Researcher: The target is a putative pterin-4-alpha-carbinolamine dehydratase from a Nitrososphaerota archaeon. Its site is mostly helical, with many acidic side chains and a few aromatic ones.

Target sequence: MSVVKLLTKAKIESELKELDGWKLDRDFITKTFEFKTFMAGIRFVNDVAQIAEEEEHHPDIHIRYTTIRLSIQTHSEGGVTEWDIGLARRIENFLHQNPVTMR

Starting nanobody: QVQLQESGGGLVQAGGSLRLSCAASGSSLRFRTVTWYRQAPGKQREWVATMMFGDRKSYASSVEGRFTLSRDNAKNTVYLQMNSLKPEDTAVYYCNLYKARKEYWGQGTQVTVSS

Computed backbone of the complex, before any changes:
């Protein structure tokens, strides 16, 4: 059984250098996404949900019209772990592979 | 234990067609992201196409219009129909999926397009 542990601030910031637009905000990593239409944002939310189910790790999703903010932490640890970085990386890889569907 | 197996590769003349299959065991492909990649000798692995939830599909610009994804849930298989093949499509093709934060790959199937 794997044990996941909190990452240091230095490690988090190092990982975030590879994840454009993701920032450390207290005990979460977060990124805000802007969409041209409400339905494009909803499709993105559904894509994120699919990825989260595959990862068995889920973000907080804040939907405000065409603005979607994702915030990720490992709630059982109260902060950012490698699982949070991994989920963000999966989401960014998806976006690079599917740019037409997001914008 | 998830296992993926690609099949359907082979030698084909330019302009021809092939259909690749990605069959899975140990996990249902229903409601799962299945991605095709390819790797030519001496080159980095490159993304080809992705089948997402709800059968949403996306394709790399180099193959869009020529390659088509489909899914047969009864056979637990995703297909990549490759039409109008070019020598540049020559590569080993792999399918991939994620389950529980682990990435699973097939062994690959060779596609060779002669001019």
């Amino acid at each position: 059984m794997s044990v996941v542990k909190l990452l240091t601030k230095a490690k988090i910031e190092s990982e975030l250098k590879e994840l454009d637009g993701w920032k450390l905000d207290r005990d979460f990593i977060t990124k805000t996404f802007e969409f041209k239409t409400f339905m494009a944002g909803i499709r993105f939310v559904n894509d994120v949900a699919q990825i989260a189910e595959e990862e068995e790790h889920h973000p907080d999703i804040h939907i405000r019209y065409t603005t979607i903010r994702l915030s990720i932490q490992t709630h059982s640890e109260g902060g950012v772990t490698e699982w949070d970085i991994g989920l963000a990386r999966r989401i960014e890889n998806f976006l690079h592979q599917n740019p037409v569907t997001m914008r | 234990q998830v296992q993926l197996q690609e099949s359907g590769g082979g030698l084909v003349q330019a302009g021809g067609s092939l259909r690749l299959s990605c069959a899975a065991s140990g996990s249902s492909l229903r409601f799962r992201t299945v991605t095709w990649y390819r790797q030519a000798p001496g080159k980095q692995r490159e993304w080809v196409a992705t089948m997402m939830f709800g059968d949403r599909k996306s394709y790399a610009s180099s193959v869009e219009g020529r390659f088509t994804l489909s899914r047969d849930n009864a056979k637990n298989t995703v297909y990549l129909q490759m039409n109008s093949l070019k020598p540049e499509d020559t590569a080993v093709y792999y399918c991939n999926l994620y389950k529980a934060r682990k990435e699973y790959w097939g062994q690959g199937t060779q596609v060779t397009v002669s001019s």

Modeller: Every structure and outcome here is computed, and none has been confirmed by experiment. Numbering runs sequentially along each chain, with no antibody scheme. All changes are in the nanobody, and each mutant is compared with the best design so far, the template.

Researcher: Does changing arginine 32 to methionine, threonine 35 to arginine and arginine 56 to tyrosine improve binding, or is it a liability?

Modeller: It's a predicted liability. In the template, CDR1's Arg32 and Thr35 only graze the target, while CDR2's Arg56 forms a salt bridge with target Asp47. Losing that bridge may hurt, but the mutant cannot be placed reliably.

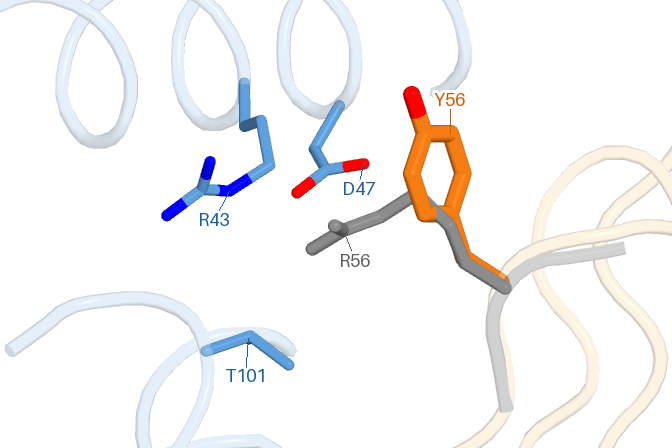
Arginine 56 to tyrosine, overlaid on the template's pose near target Arg43 and Asp47, with the old side chain gray, the new orange and target residues blue. Here and below, any dashes link polar atoms that lie close in one sampled model; the text counts only contacts that most of the models share.

Researcher: How's binding affected by arginine 32 to proline, arginine 56 to threonine and tyrosine 98 to lysine?

Modeller: Very negatively, in the prediction, with no dependable pose. Threonine cannot keep the salt bridge, proline may distort CDR1, and lysine brings positive charge where CDR3's Tyr98 rests against target Arg90. Any of these could contribute.

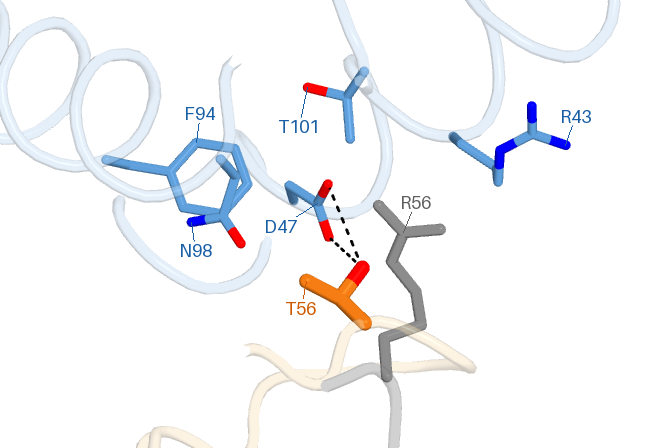
Arginine 56 to threonine, near target Arg43, Asp47 and Phe94.

Researcher: Is phenylalanine 53 to leucine with arginine 56 to lysine bad news for binding?

Modeller: No, good news: predicted binding rises sharply, and this becomes the template. In CDR2, Leu53 still lies against target Gln50 and adds a backbone hydrogen bond to it. Lys56 keeps the bridge to target Asp47, meets target Phe94 and avoids arginine's close approach to the like charge of target Arg43. Elsewhere, binder Thr33 gains a bond to Gln50, while binder Phe31 and Tyr37 lose their hydrogen bonds to the target. Neither change can take the credit alone.

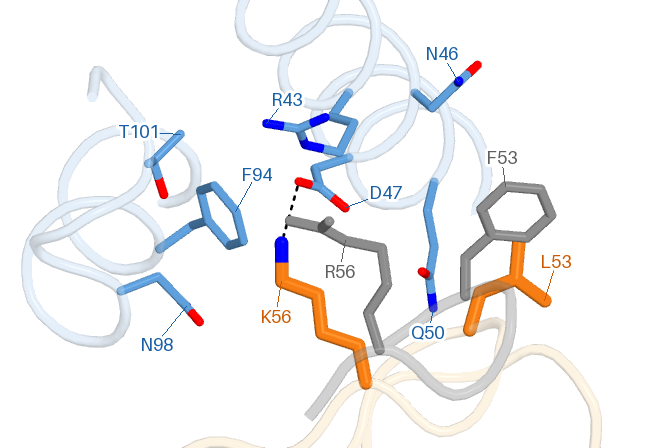
Arginine 56 to lysine and phenylalanine 53 to leucine, near target Arg43, Asp47, Gln50 and Phe94.

Researcher: Which binds more tightly, the template or a mutant with threonine 33 to serine, leucine 53 to aspartate and lysine 56 to leucine?

Modeller: The template, by a wide predicted margin. Ser33 preserves CDR1's hydrogen bonds to target Gln50 and Glu54, but Asp53 retains only its backbone bond, and Leu56 loses the salt bridge. A more negative CDR2 probably suits this acidic surface poorly.

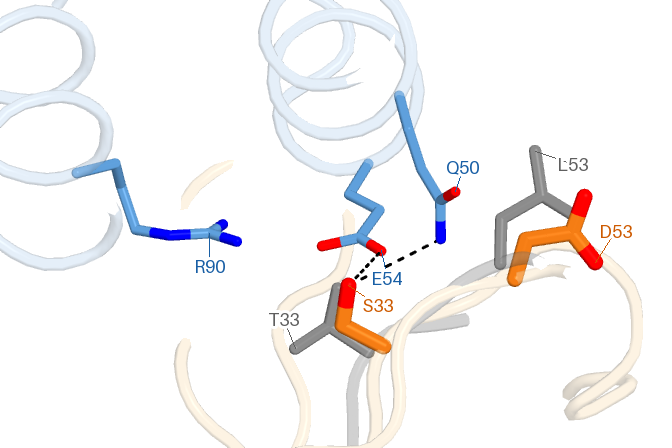
Threonine 33 to serine and leucine 53 to aspartate, near target Gln50 and Glu54.

Researcher: Is tyrosine 98 to histidine enhancing, neutral or detrimental for affinity?

Modeller: Enhancing, as modelled, so it carries forward. Both rings sit against target Arg90, but binder Arg101 now gains a backbone-to-backbone hydrogen bond with target Glu55. The smaller ring may let CDR3 settle more snugly.

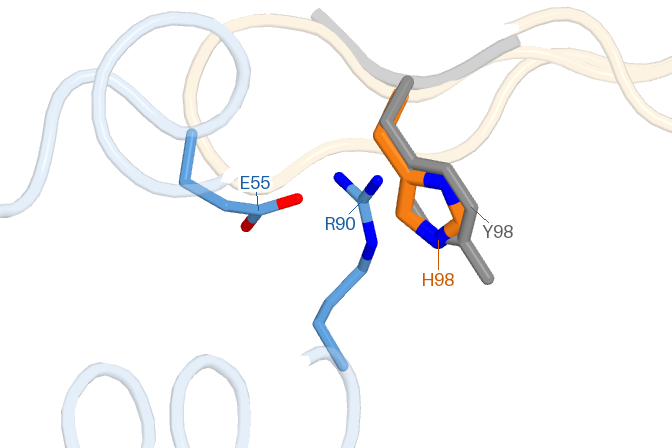
Tyrosine 98 to histidine, near target Glu55 and Arg90.

Researcher: Does arginine 32 to lysine with serine 58 to aspartate leave the target bound more firmly?

Modeller: No, far less firmly in the prediction, and the pose is uncertain. Arg32 only brushes target Gln50 and Glu54, as CDR2's Ser58 does target Gln97 and Asn98. Such light contacts don't explain the drop.

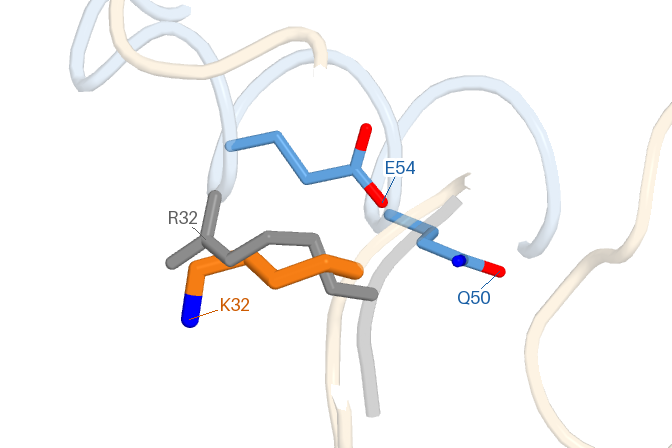
Arginine 32 to lysine, overlaid on the template's pose near target Gln50 and Glu54.

Researcher: Does phenylalanine 31 to tyrosine improve binding, or is it a liability?

Modeller: Neither; it's predicted to be neutral, so the template stays. Either ring in this CDR1 position only skims target Gln50 and Glu54, apparently leaving the added hydroxyl little to do.

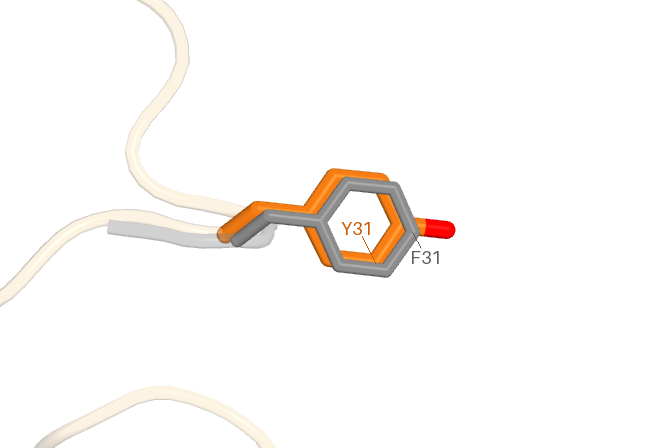
Phenylalanine 31 to tyrosine, with no target residue close enough to draw.

Researcher: How's binding affected by histidine 98 to aspartate and alanine 100 to tyrosine?

Modeller: Very negatively, as computed. In the template, His98 touches target Arg90, while Ala100 pairs its backbone with target Glu54 and fits against target Glu56. Tyrosine might crowd that spot and aspartate might repel nearby acids, but there is no trustworthy mutant pose to check.

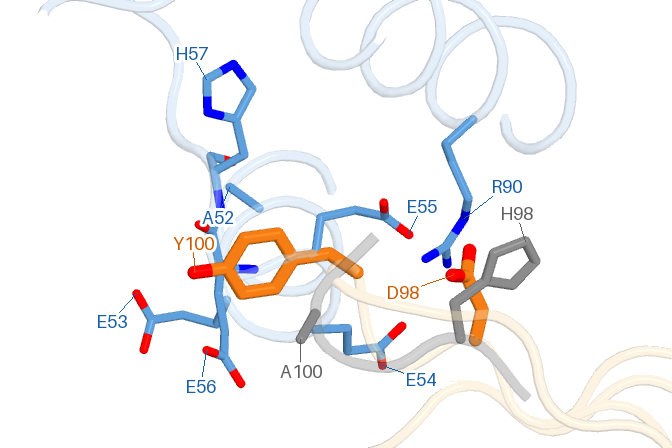
Alanine 100 to tyrosine and histidine 98 to aspartate, overlaid on the template's pose near target Glu54, Glu56 and Arg90.

Researcher: Is threonine 33 to isoleucine with serine 58 to alanine bad news?

Modeller: Yes, predicted binding suffers badly. Ile33 keeps the backbone bond to target Glu54 but has no hydroxyl for the side-chain bonds to target Gln50 and Glu54. Binder Arg101 also loses its backbone pairing. Position 58 stays peripheral, so the loss at 33 is the likelier cause, though it isn't isolated.

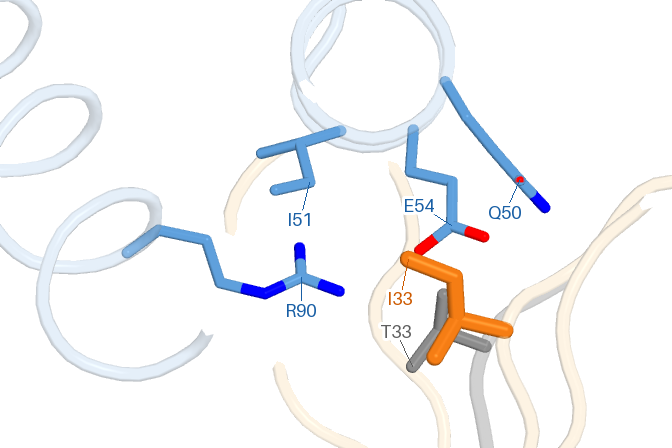
Threonine 33 to isoleucine, near target Gln50 and Glu54.

Researcher: Compare the template with a mutant carrying leucine 53 to glutamate, histidine 98 to arginine and arginine 101 to histidine. Which binds more tightly?

Modeller: The template is predicted to, by far. Arg98 gains a salt bridge with target Glu55 but sits near the positive target Arg90. Glu53 and binder Thr33 lose their hydrogen bonds to target Gln50, and His101 keeps only part of arginine's hold on the target backbone. New bonds from binder Thr33 and Ser58 apparently don't compensate.

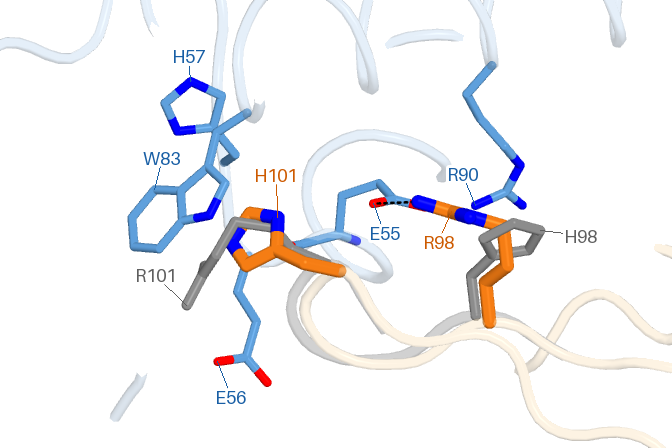
Arginine 101 to histidine and histidine 98 to arginine, near target Glu55, Trp83 and Arg90.

Researcher: How would you classify leucine 53 to phenylalanine, histidine 98 to tyrosine and lysine 99 to arginine together?

Modeller: Detrimental to modelled affinity. With the original rings back, position 53 loses its backbone bond to target Gln50, binder Lys56 its salt bridge and binder Arg101 its backbone pairing. CDR3's position 99 remains marginal, so the bulkier rings may be what unsettles the loops.

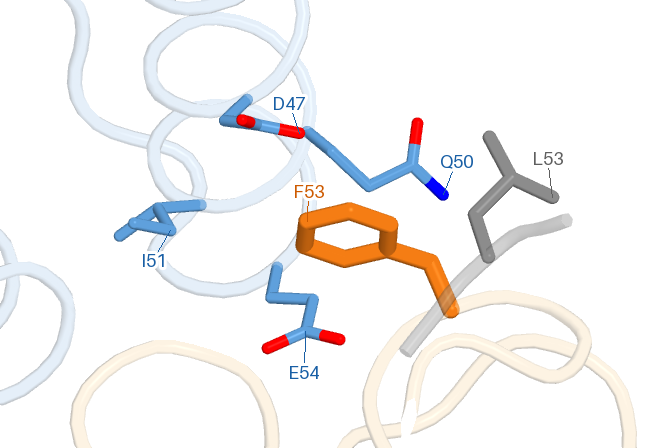
Leucine 53 to phenylalanine, near target Asp47 and Gln50.

Researcher: I'm curious whether leucine 53 to asparagine with lysine 99 to valine holds the target more firmly.

Modeller: No, less firmly, by prediction. Asn53 still touches target Gln50, but neither it nor binder Thr33 hydrogen-bonds to that residue now, which may explain the decline. Val99, like the lysine, hardly reaches the target.

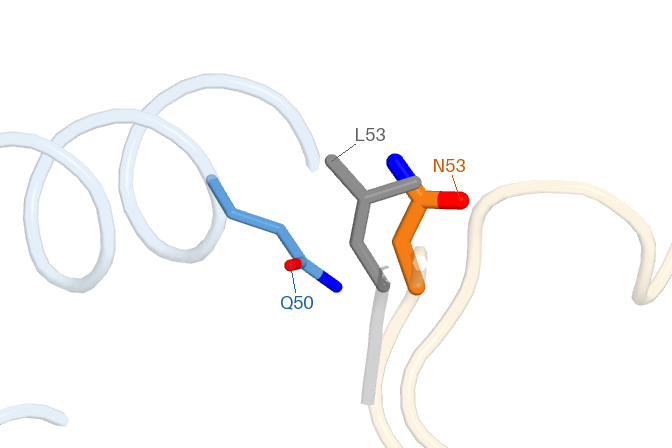
Leucine 53 to asparagine, near target Gln50.

Researcher: Is lysine 56 to alanine an improvement or a liability?

Modeller: A liability for predicted binding. Alanine loses the bridge to target Asp47 and makes no lasting contact. Binder Ser58 gains bonds to target Gln97 and Asn98, yet this lone change suggests the charge pair is worth more.

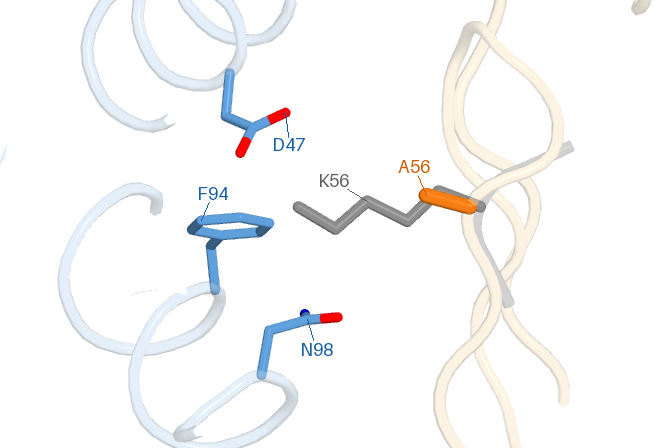
Lysine 56 to alanine, near target Asp47, Phe94 and Asn98.

Researcher: How's binding affected by glycine 54 to glutamine?

Modeller: It isn't, really, in the prediction. Neither residue at this CDR2 position makes sustained contact with the target, and the template stays.

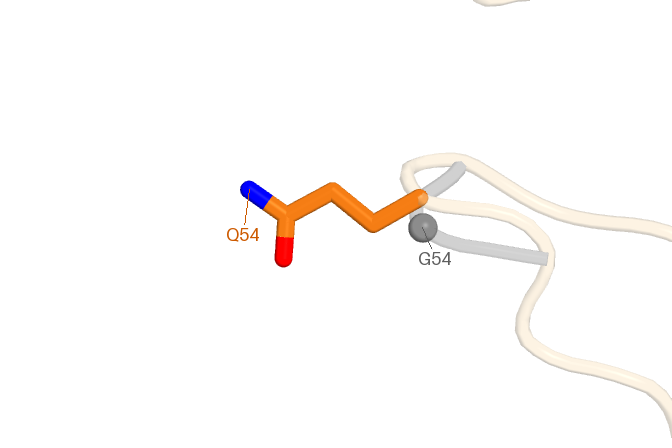
Glycine 54 to glutamine, with no target residue near enough to show.

Researcher: Is methionine 52 to isoleucine with leucine 53 to valine bad news?

Modeller: Yes, modelled binding suffers. Met52 spans target Gln50 and Phe94, whereas Ile52 reaches only Phe94. Val53 and binder Thr33 lose their bonds to Gln50, although binder Phe31 regains one. Side chains that branch next to the backbone may fit this stretch of CDR2 poorly.

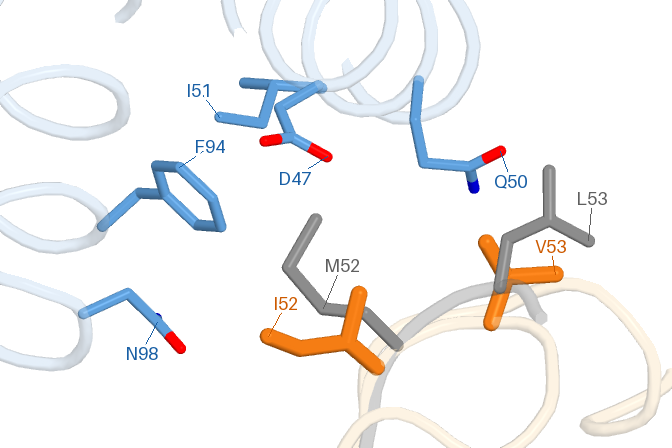
Methionine 52 to isoleucine and leucine 53 to valine, near target Gln50 and Phe94.

Researcher: Which binds more tightly, the arginine 101 to asparagine mutant or the template?

Modeller: Neither; their predictions look equivalent, so arginine stays. Asn101 gives up the bond to target Glu56 and contact with target His57, but still bonds to target Glu55 and leans on target Trp83. That may suffice, perhaps helped by binder Ser58's new bond to target Asn98.

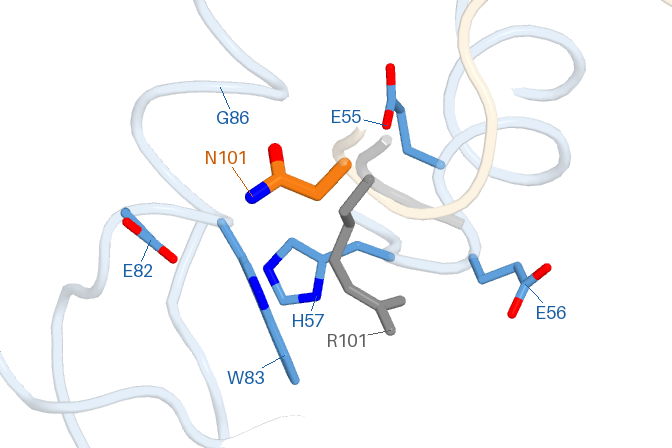
Arginine 101 to asparagine, near target Glu55, Glu56, His57 and Trp83.

Researcher: Are leucine 29 to isoleucine, leucine 53 to arginine and the like judged by contacts alone, or by the whole interface?

Modeller: Every mutant is judged on its whole predicted interface, and contacts only suggest reasons.

Researcher: Then classify lysine 56 to tyrosine: enhancing, neutral or detrimental?

Modeller: Strongly detrimental to predicted affinity. Tyrosine lies against target Arg43, Phe94 and Asn98 but forfeits the bridge to target Asp47. Alanine loses that bridge at less cost, so the ring's bulk may add a penalty.

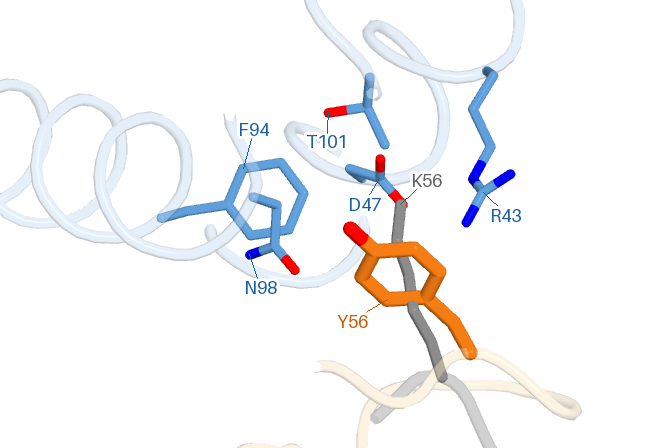
Lysine 56 to tyrosine, near target Arg43, Asp47, Phe94 and Asn98.

Researcher: Do leucine 29 to isoleucine, leucine 53 to arginine and glycine 54 to glutamine leave the target bound more firmly?

Modeller: Yes, more firmly, as computed, and all are kept. Arg53 touches and hydrogen-bonds target Gln50 and adds a salt bridge to target Asp47, which leucine cannot make. Binder Met52 gains a backbone bond to Gln50 and contact with target Asp47 and Ile51. Positions 29, in CDR1, and 54 stay off the interface, and glutamine 54 alone is neutral, so arginine is the likeliest contributor, though it isn't isolated.

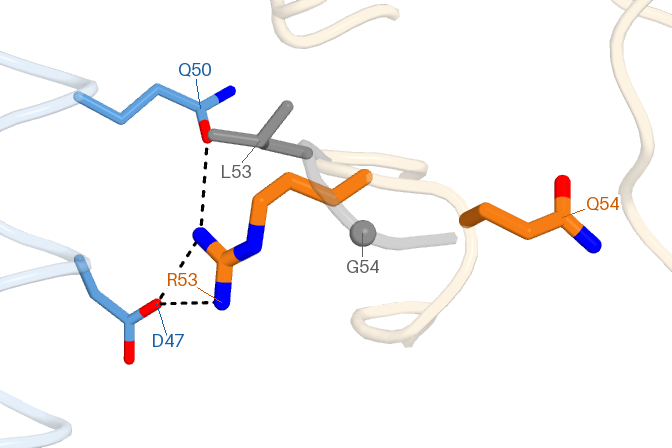
Leucine 53 to arginine and glycine 54 to glutamine, near target Asp47 and Gln50.

Researcher: Which design is best overall?

Modeller: That mutant, with Ile29, Arg53, Gln54, Lys56 and His98. Its interface is confidently modelled, and its predicted binding is far better than the starting nanobody's.

Final sequence: QVQLQESGGGLVQAGGSLRLSCAASGSSIRFRTVTWYRQAPGKQREWVATMMRQDKKSYASSVEGRFTLSRDNAKNTVYLQMNSLKPEDTAVYYCNLHKARKEYWGQGTQVTVSS

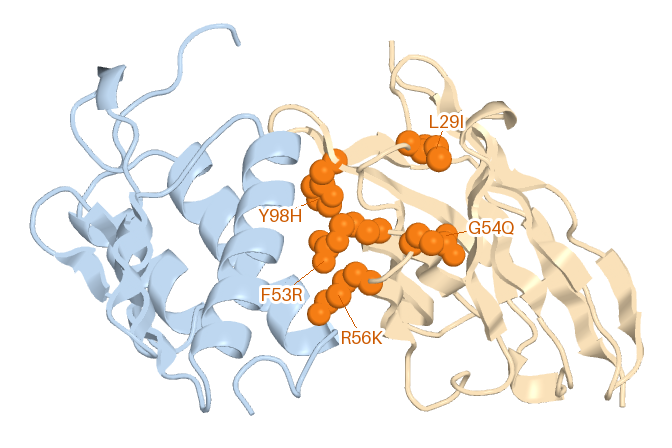
The final complex, with the target pale blue, the binder pale orange and side chains that differ from the start as orange spheres.

Researcher: What does this target want from a binder?

Modeller: The predictions favor long, positive side chains at binder positions 53 and 56, arginine and lysine respectively, facing target Asp47. They favor threonine's hydroxyl at 33 for target Gln50 and Glu54, and flexible methionine at 52 reaching target Gln50 and Phe94. In CDR3, they prefer compact histidine at 98 beside target Arg90, with small Ala100 and position 101 bonding along target Glu54 and Glu55; either arginine or asparagine serves at 101. Binder Trp47 and Thr50 meet target Gln97, though no mutant probes them.

The predictions disfavor an uncharged residue at 56, especially tyrosine. Less certainly, because these changes come in combination, they disfavor acids at 53, 58 or 98, branching next to the backbone at 52 and 53, bulk at 100 and loss of the hydroxyl at 33.